# Minibinder variants against a sugar phosphate isomerase/epimerase

The target is a sugar phosphate isomerase/epimerase, or possibly one domain of it.

Target sequence: MKLGIFAKTFPGDIDENMAAVAAAGIRAVQYNLSIAGIGTVPEQAPPAVLTRIAGASAKHGVELAAISGTFNITHPDPAVRHAGITRFPVLAAAADELGVSVITLRSGSRHPQDMWQHHPDNSTPEAWEDSRTSLQQLAVIAETTGVKAAFEPEHTNVVSTAELARTMLDEVRSDRLKIVFDAANLLDAADLSARTIGAVIDRALDLLGPDLALAHAKELVVSREQVAPGEGVLPWQHIIDKLTVVNYIGAVVMHGLPPSGVPIAVETLAPLIDTETGAPPNNRSV

Starting binder sequence: MKEFIKKIEGMNKEEAEKFRKEYRKTNIKPIPDMSEEEKDEIFYNAMNILYKFRQEVKKRREGQ

Backbone model:
Amino acid sequence: MKLGIFAKTFPGDIDENMAAVAAAGIRAVQYNLSIAGIGTVPEQAPPAVLTRIAGASAKHGVELAAISGTFNITHPDPAVRHAGITRFPVLAAAADELGVSVITLRSGSRHPQDMWQHHPDNSTPEAWEDSRTSLQQLAVIAETTGVKAAFEPEHTNVVSTAELARTMLDEVRSDRLKIVFDAANLLDAADLSARTIGAVIDRALDLLGPDLALAHAKELVVSREQVAPGEGVLPWQHIIDKLTVVNYIGAVVMHGLPPSGVPIAVETLAPLIDTETGAPPNNRSV
Amino acid sequence: MKEFIKKIEGMNKEEAEKFRKEYRKTNIKPIPDMSEEEKDEIFYNAMNILYKFRQEVKKRREGQ
Repeated sequence: MKLGIFAKTFPGDIDENMAAVAAAGIRAVQYNLSIAGIGTVPEQAPPAVLTRIAGASAKHGVELAAISGTFNITHPDPAVRHAGITRFPVLAAAADELGVSVITLRSGSRHPQDMWQHHPDNSTPEAWEDSRTSLQQLAVIAETTGVKAAFEPEHTNVVSTAELARTMLDEVRSDRLKIVFDAANLLDAADLSARTIGAVIDRALDLLGPDLALAHAKELVVSREQVAPGEGVLPWQHIIDKLTVVNYIGAVVMHGLPPSGVPIAVETLAPLIDTETGAPPNNRSV
Repeated sequence: MKEFIKKIEGMNKEEAEKFRKEYRKTNIKPIPDMSEEEKDEIFYNAMNILYKFRQEVKKRREGQ
């Protein structure tokens, strides 16, 4: 495992952004193409822009662990869903050129303005069917292009639990459909108050561990306010240990914090990820 | 039944009932499967975009 961050945590253009990540002592990012001025889910990804991204990545020693492909796959307007799906091959081509195998998604919401927001219709069979249809179409593109399409379960979205995420994986049945694991996004206010956090995390990683493509590190206080990792109630040692138990070796990507919170987050998470007890044994050293 | 089913039983009654109800609706009504025709359309559109992109990359590398 290695510590990463949402590149959008820091301001600046392609080079300035990568320099800021490196200056924070971080060597991996989930990258959003909007940093390069072409949008998150662009209609085109000019090769010159991708060359600049790859150049900045190499210059500053910052790995691209994933590309953000976030759009509302369950939007109530089918034209909005179609537009995102039609553009996904552009993201896949960009990811391939950058040497990135993971494109991240959300599970979406019926909320027409905010895909992060709960909507009463998220639990309807029609919302589930539309989310599954979107993921089936994205899975065909992922199979065609060789990328992994990783969606993120979140308690406010259509795919709101680890059990529902497992059901969706089983219904779509593609080796290219994967999971973004975000512990904070699988915990509702009752989970945080009842001190059942460890049990929810263990159950989620038992169900989803074989299909993880990326892990996120978002911190919460009991009220669900986002704070820097280390300032809240999430059991980071437990989470990192469980990620190791399920053989996750990818990036643990910090997000949901301001730049000013990054030093505390690094101090909290880096020792847990970089310890020999938190990583597989190096067979060549033994 | 798999360990997944046992974990659903750990949910509260309302959550578990909602999940089971949704699952039954899926099994009563045919789950929409993607036709081979729709898969082919998505596949060829993706291949065309990828091909055009790779030609653009090749042209740029040759023009440097």

All structures and binding outcomes described here are computed predictions, not measurements.

## Trial 1: F53I

According to the structural model, F53I leaves binding about the same. In the binder's third helix, Phe53 rests against target Leu50, Ala93 and Glu97, while Ile53 meets Val90 and Ala93. This mostly nonpolar patch appears to accept a branched side chain in place of a ring. The starting design remains the parent sequence, the best so far and the base for the next edit.

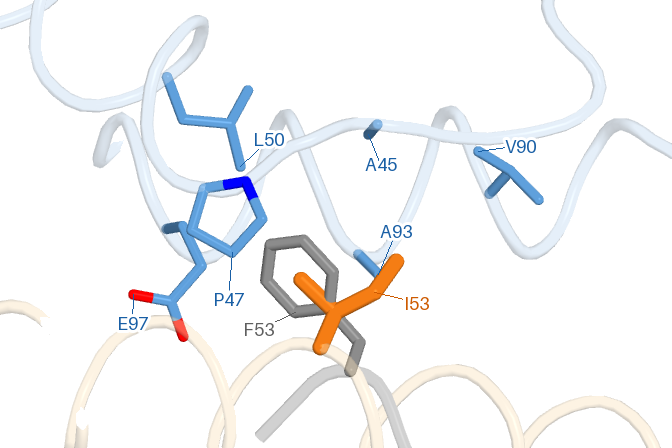
F53I near target Leu50, Val90, Ala93 and Glu97, with the old side chain gray, the new one orange and target residues blue. These views use one predicted model apiece and draw its polar contacts as dashes; the description keeps to bonds found in a majority of the models.

## Trial 2: E22Y and E38N

Per the model, E22Y with E38N probably impairs recognition severely, and neither is kept. Binder Glu22, in helix 2, has no stable target contact, while Glu38, in helix 3, hydrogen-bonds to target Gln137. The shorter asparagine might miss that partner, but the variant cannot be placed reliably and neither edit is tested alone.

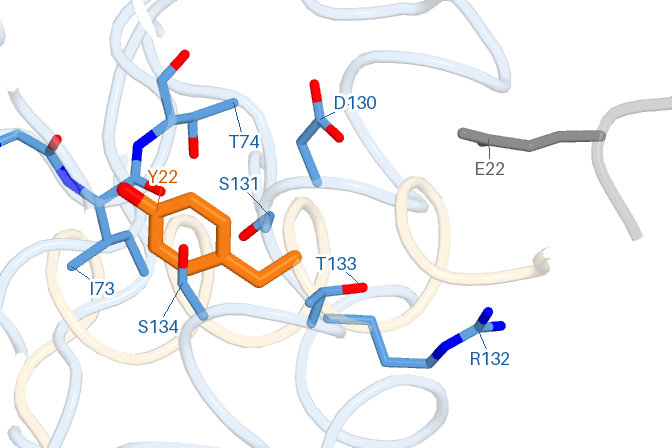
E22Y, with the variant overlaid on the parent's pose, near target Asp130, Arg132 and Thr133.

## Trial 3: F4N and R61Y

Consider F4N with R61Y. The pair is predicted to hurt binding and is dropped. Binder Phe4, in helix 1, touches target Glu163, and Arg61, in helix 3, forms a salt bridge with target Glu97. Losing either the ring or the charge could matter, but the variant's binding geometry is too uncertain to tell.

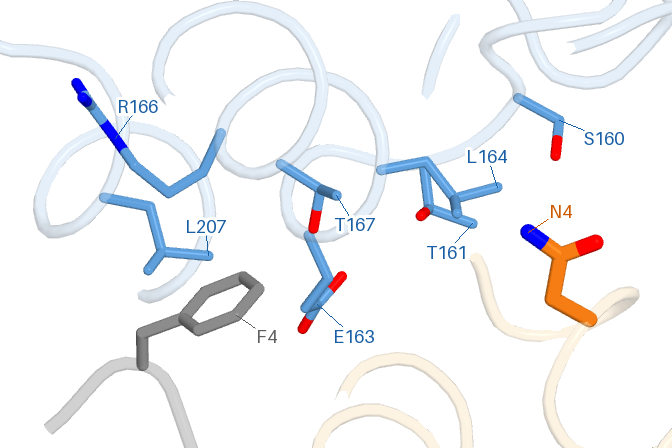
F4N, with the variant overlaid on the parent's pose, near target Glu163, Leu164 and Arg166.

## Trial 4: F53V

Against the parent sequence, F53V is roughly equivalent in predicted binding and is not kept. Of the phenylalanine's target contacts, Val53 retains only Ala93, but the binder shifts and its Leu50 reaches target Asp96. As with isoleucine, the ring at position 53 seems dispensable.

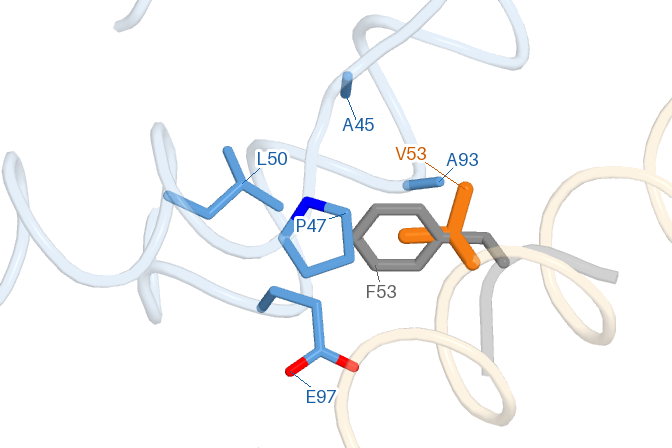
F53V beside target Leu50, Ala93 and Glu97.

## Trial 5: I31Y

According to the structural model, I31Y greatly increases binding. In the binder loop before helix 3, Ile31 touches target Arg132. Tyr31 instead lies across target Gln136, Ala139, Val140 and Val172 and hydrogen-bonds to Glu143. The binder repositions, bringing its Ile28 against target Val140, its Phe53 against Pro47 and its Lys29 into a hydrogen bond with the Val172 backbone. A broad ring with a polar tip plausibly seats the loop on this mixed surface. I31Y joins the parent sequence.

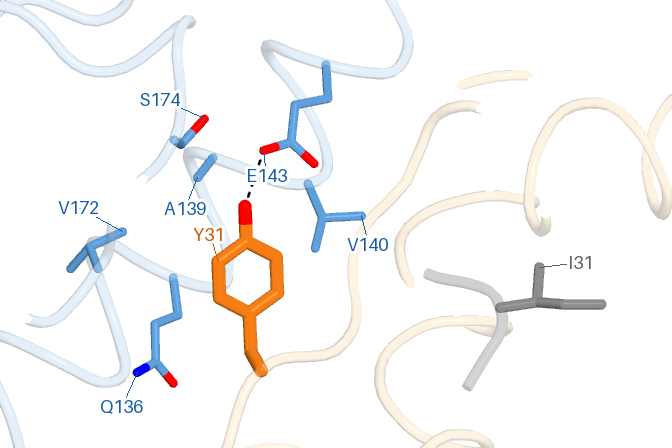
I31Y, with the old binder overlaid on the new pose, near target Gln136, Ala139, Val140 and Glu143.

## Trial 6: Y31A

Per the model, Y31A probably impairs recognition. Ala31 reaches only target Gln136, and the loop loses its Ile28 contact with target Val140 and its Lys29 bond to Val172. New polar links, from binder Lys29 to target Asp175 and binder Glu38 to Gln137, apparently do not compensate. A methyl group seems too small to cover the patch, and Tyr31 stays.

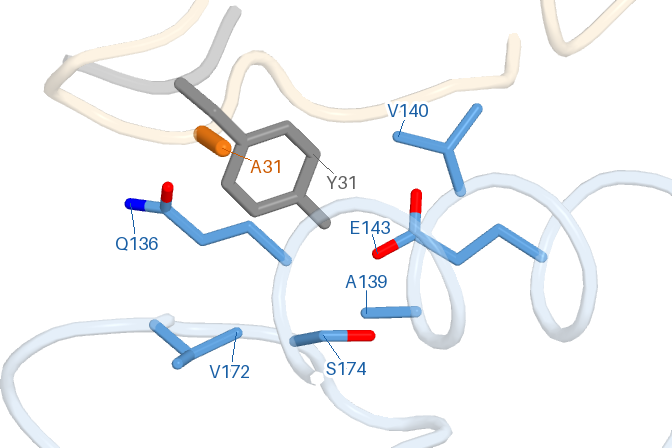
Y31A beside target Gln136, Ala139, Val140 and Glu143.

## Trial 7: K39I

Consider K39I, in helix 3. It is predicted to help binding and is carried forward. Both side chains lean on target Val140, but isoleucine offers a branched, uncharged surface that likely suits valine better. Nearby, binder Pro32 gains contact with target Gln136, while binder Ile28 and Met34 lose Thr144 and Val140, respectively.

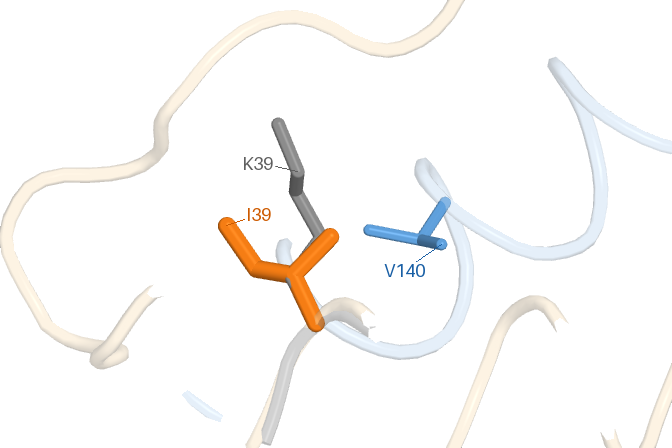
K39I beside target Val140.

## Trial 8: F4L and I5S

Against the parent sequence, F4L with I5S gives better predicted binding, and both helix 1 edits are kept. Position 4 only grazes target Thr144 with either residue. Ile5 has no consistent partner, whereas Ser5 hydrogen-bonds to target Asp96, which also gains a salt bridge from binder Arg54. Engaging this carboxylate is a plausible explanation, though the edits are not separated.

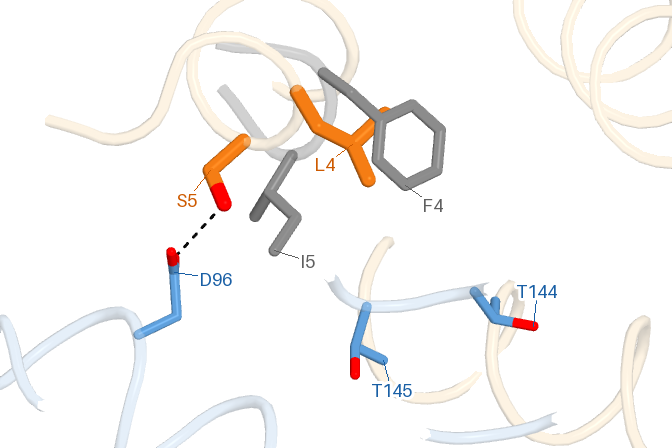
I5S and F4L near target Asp96, Thr144 and Thr145.

## Trial 9: K2S, D33G and I42L

According to the structural model, K2S, D33G and I42L together increase binding. Near the binder's N-terminus, Lys2 only brushes target Asp96, while Ser2 hydrogen-bonds to it through both backbone and side chain. In the loop, Gly33 gives up Asp33's salt bridge to target Arg132 and its bonds to Gln136, although the binder's Pro32 backbone now bonds to Gln136. Leu42, in helix 3, keeps isoleucine's contacts with target Gln137, Val140 and Ile141. All three edits enter the parent sequence, with no way to credit one alone.

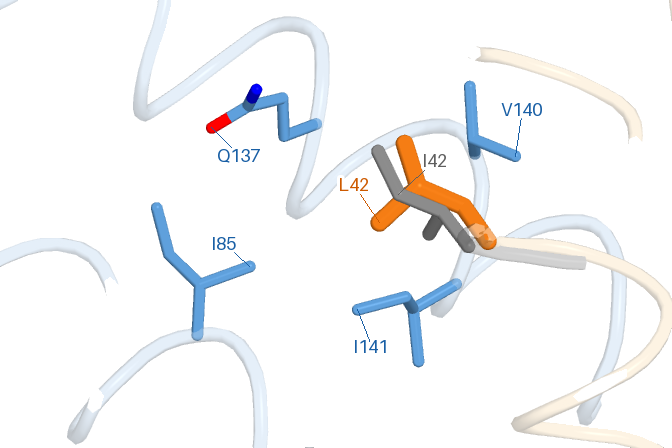
I42L among target Ile85, Gln137, Val140 and Ile141.

## Trial 10: R60Q

Per the model, R60Q probably leaves recognition about as it is. Late in helix 3, Gln60 preserves arginine's contacts with target Pro47 and Ala48 and adds hydrogen bonds to Thr51 and the Ala48 backbone. Such bonds may merely replace ones made with water. The parent sequence keeps Arg60.

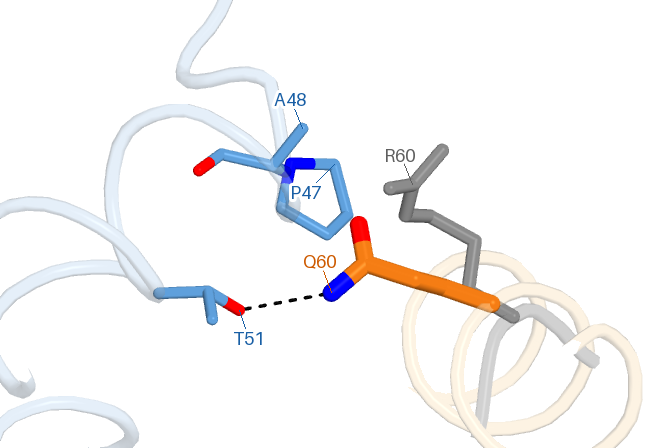
R60Q beside target Pro47, Ala48 and Thr51.

## Trial 11: S5K and L42V

Take S5K with L42V. The pair is predicted to hurt binding and is dropped. Lys5 forms a salt bridge with target Asp96 and bonds to its backbone, but binder Ser2 loses its hold on that residue. Val42 still meets target Gln137, Val140 and Ile141, with less bulk than leucine. Competition for Asp96, looser packing or both could be responsible.

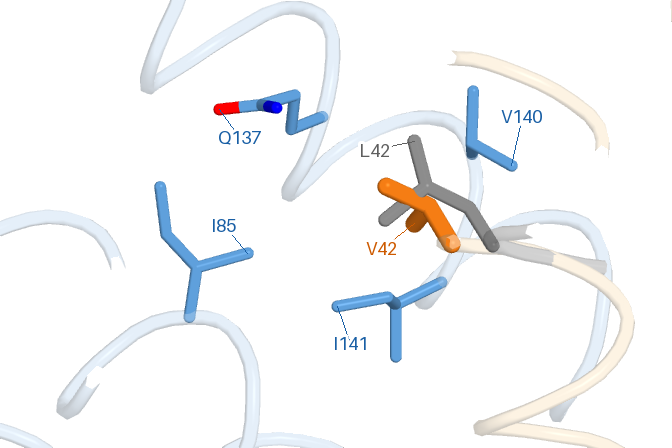
L42V among target Ile85, Gln137, Val140 and Ile141.

## Trial 12: Y31L, L42I and F43H

Against the parent sequence, Y31L, L42I and F43H together give far worse predicted binding, and none is kept. Leu31 leaves the tyrosine's patch for target Ser174, and binder Lys29 trades its bond to the target Arg173 backbone for a salt bridge with Asp175. In helix 3, Ile42 keeps leucine's partners, and His43 stays on target Thr144, adding a hydrogen bond. The rearranged loop may be costly, as may the more polar ring at position 43.

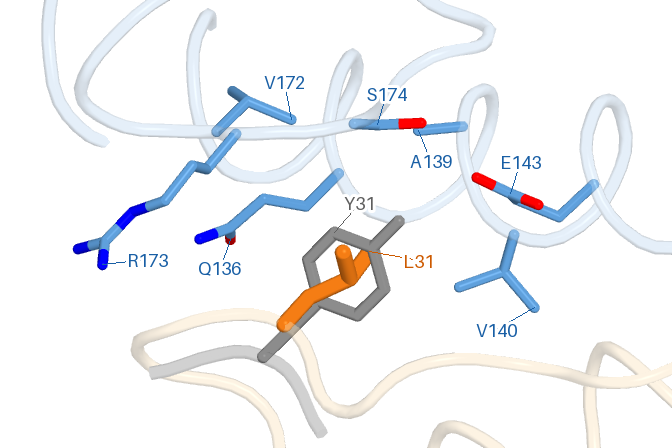
Y31L near target Gln136, Val140, Glu143 and Ser174.

## Trial 13: N45Y

According to the structural model, N45Y sharply decreases binding. Asn45, in helix 3, makes only glancing contact with target Thr86 and Pro89. A bulky ring may not fit there, but the variant has no dependable placement, so contacts cannot confirm this. Asn45 stays.

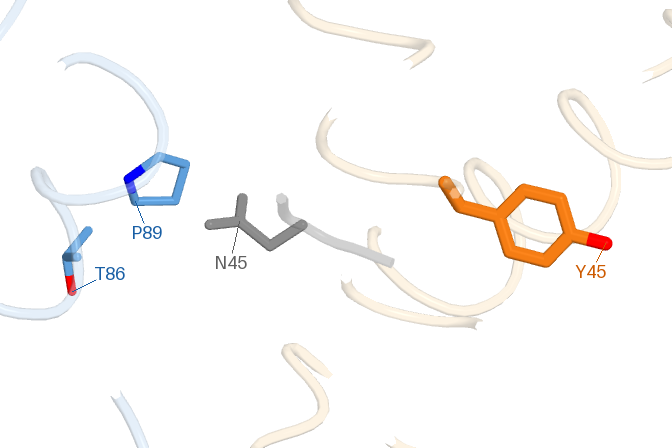
N45Y, with the variant overlaid on the parent's pose, near target Thr86 and Pro89.

## Trial 14: M34N and R54W

Per the model, M34N with R54W probably impairs recognition, and neither is kept. In the loop, Met34 nestles against target Gln136 and Gln137, whereas Asn34 hydrogen-bonds to them. In helix 3, Arg54 forms salt bridges with target Asp96 and Glu97, while Trp54 finds no lasting partner. Although binder Arg61 picks up Glu97, the lost charge or the lost methionine packing may outweigh that gain.

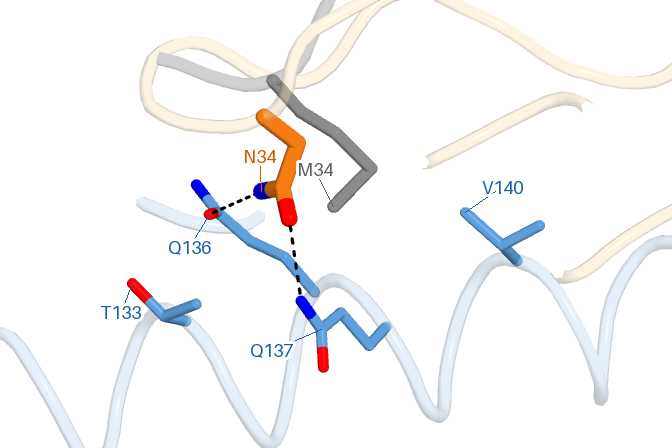
M34N near target Thr133, Gln136, Gln137 and Val140.

## Trial 15: L4F and Y31F

Consider L4F with Y31F. The pair is predicted to hurt binding and is dropped. Binder position 4 moves from target Thr145 to Thr144. Phe31, lacking a hydroxyl, keeps target Gln136 and Val140 but exchanges Ala139 and Glu143 for Val172 and Ser174. Binder Lys29 also loses its bond to target Arg173. The hydroxyl may help position the ring, though L4F could contribute to the decline.

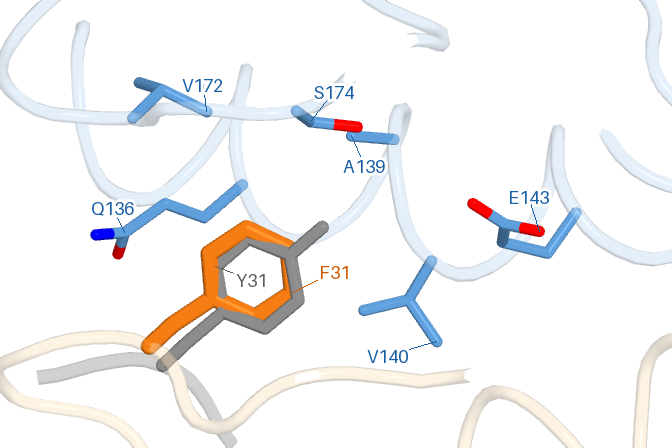
Y31F near target Gln136, Val140, Glu143 and Val172.

## Trial 16: Y31I, E37K and R60A

Against the parent sequence, Y31I, E37K and R60A together are about equivalent in predicted binding, and none is kept. Ile31 lacks the bond to target Glu143 but, unlike in the starting design, covers Gln136, Ala139 and Val140. In helix 3, position 37 has no regular target contact with either charge, and Ala60 only skims target Pro47. Covering the patch may therefore matter more than bonding to Glu143, unless the other edits mask a loss.

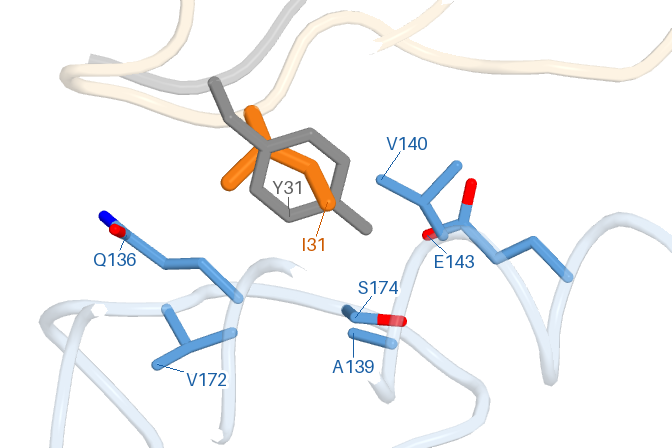
Y31I beside target Gln136, Ala139, Val140 and Glu143.

## Trial 17: Y23R

According to the structural model, Y23R greatly decreases binding. Tyr23, in helix 2, rests on target Thr144, while the arginine variant cannot be positioned with confidence. A flexible, charged side chain may be a poor substitute for the ring, either against the target or within the binder's own fold. Tyr23 stays.

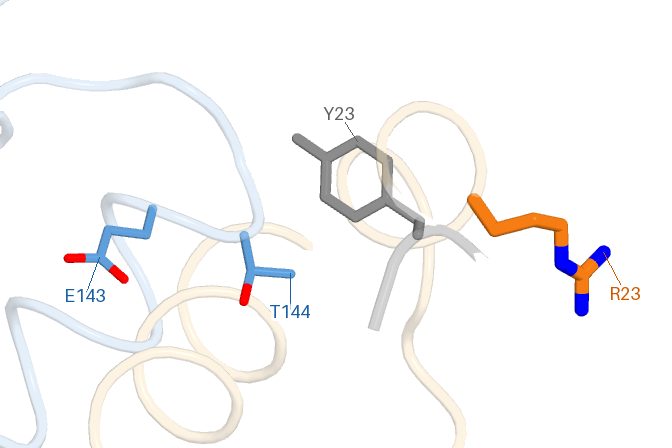
Y23R, with the variant overlaid on the parent's pose, near target Glu143 and Thr144.

## The top-ranked design

The best design is the trial 9 variant, carrying K2S, F4L, I5S, I31Y, D33G, K39I and I42L. Its predicted binding is far better than the starting design's, and its interface is modelled with confidence.

Final binder sequence: MSELSKKIEGMNKEEAEKFRKEYRKTNIKPYPGMSEEEIDELFYNAMNILYKFRQEVKKRREGQ

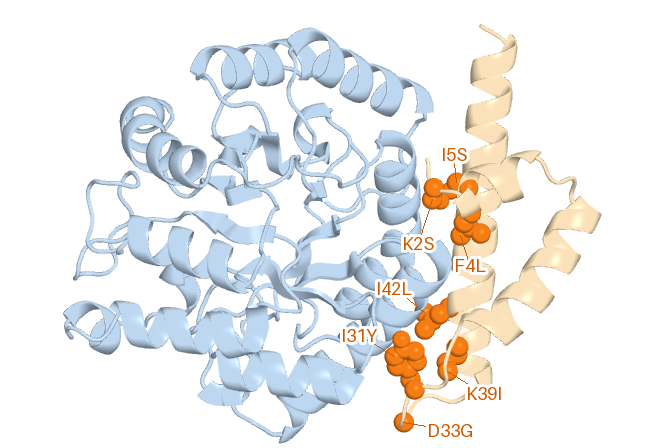
The final complex, with the target pale blue, the binder pale orange and side chains that differ from the start as orange spheres.

## What the predictions favor

The predictions favor a binder loop seated on target Gln136, Ala139 and Val140. Tyrosine at position 31 is the best-supported choice and also bonds to target Glu143, although isoleucine covers the patch in one comparably ranked combination. The alanine, leucine and phenylalanine variants all lose Ala139 and rank lower, the latter two alongside other edits.

Nonpolar packing carries much of the remaining interface. The favored design places Ile39 and Leu42 around target Val140, Tyr23, Phe43 and Met47 on Thr144, and Ala46, Ile49 and Leu50 along Pro89, Val90 and Ala93. Binder position 53 accepts phenylalanine, isoleucine or valine, and position 60 is also tolerant. At the acidic target residues, the best design offers small hydrogen-bond donors, Ser2 and Ser5, to Asp96, and the positive Arg54 to both Asp96 and Glu97, though this evidence comes from combined edits.

The predictions argue against tyrosine at binder position 45, arginine at 23 and edits that unseat the loop. They also give little reason to add hydrogen bonds for their own sake, especially at the expense of existing packing or salt bridges.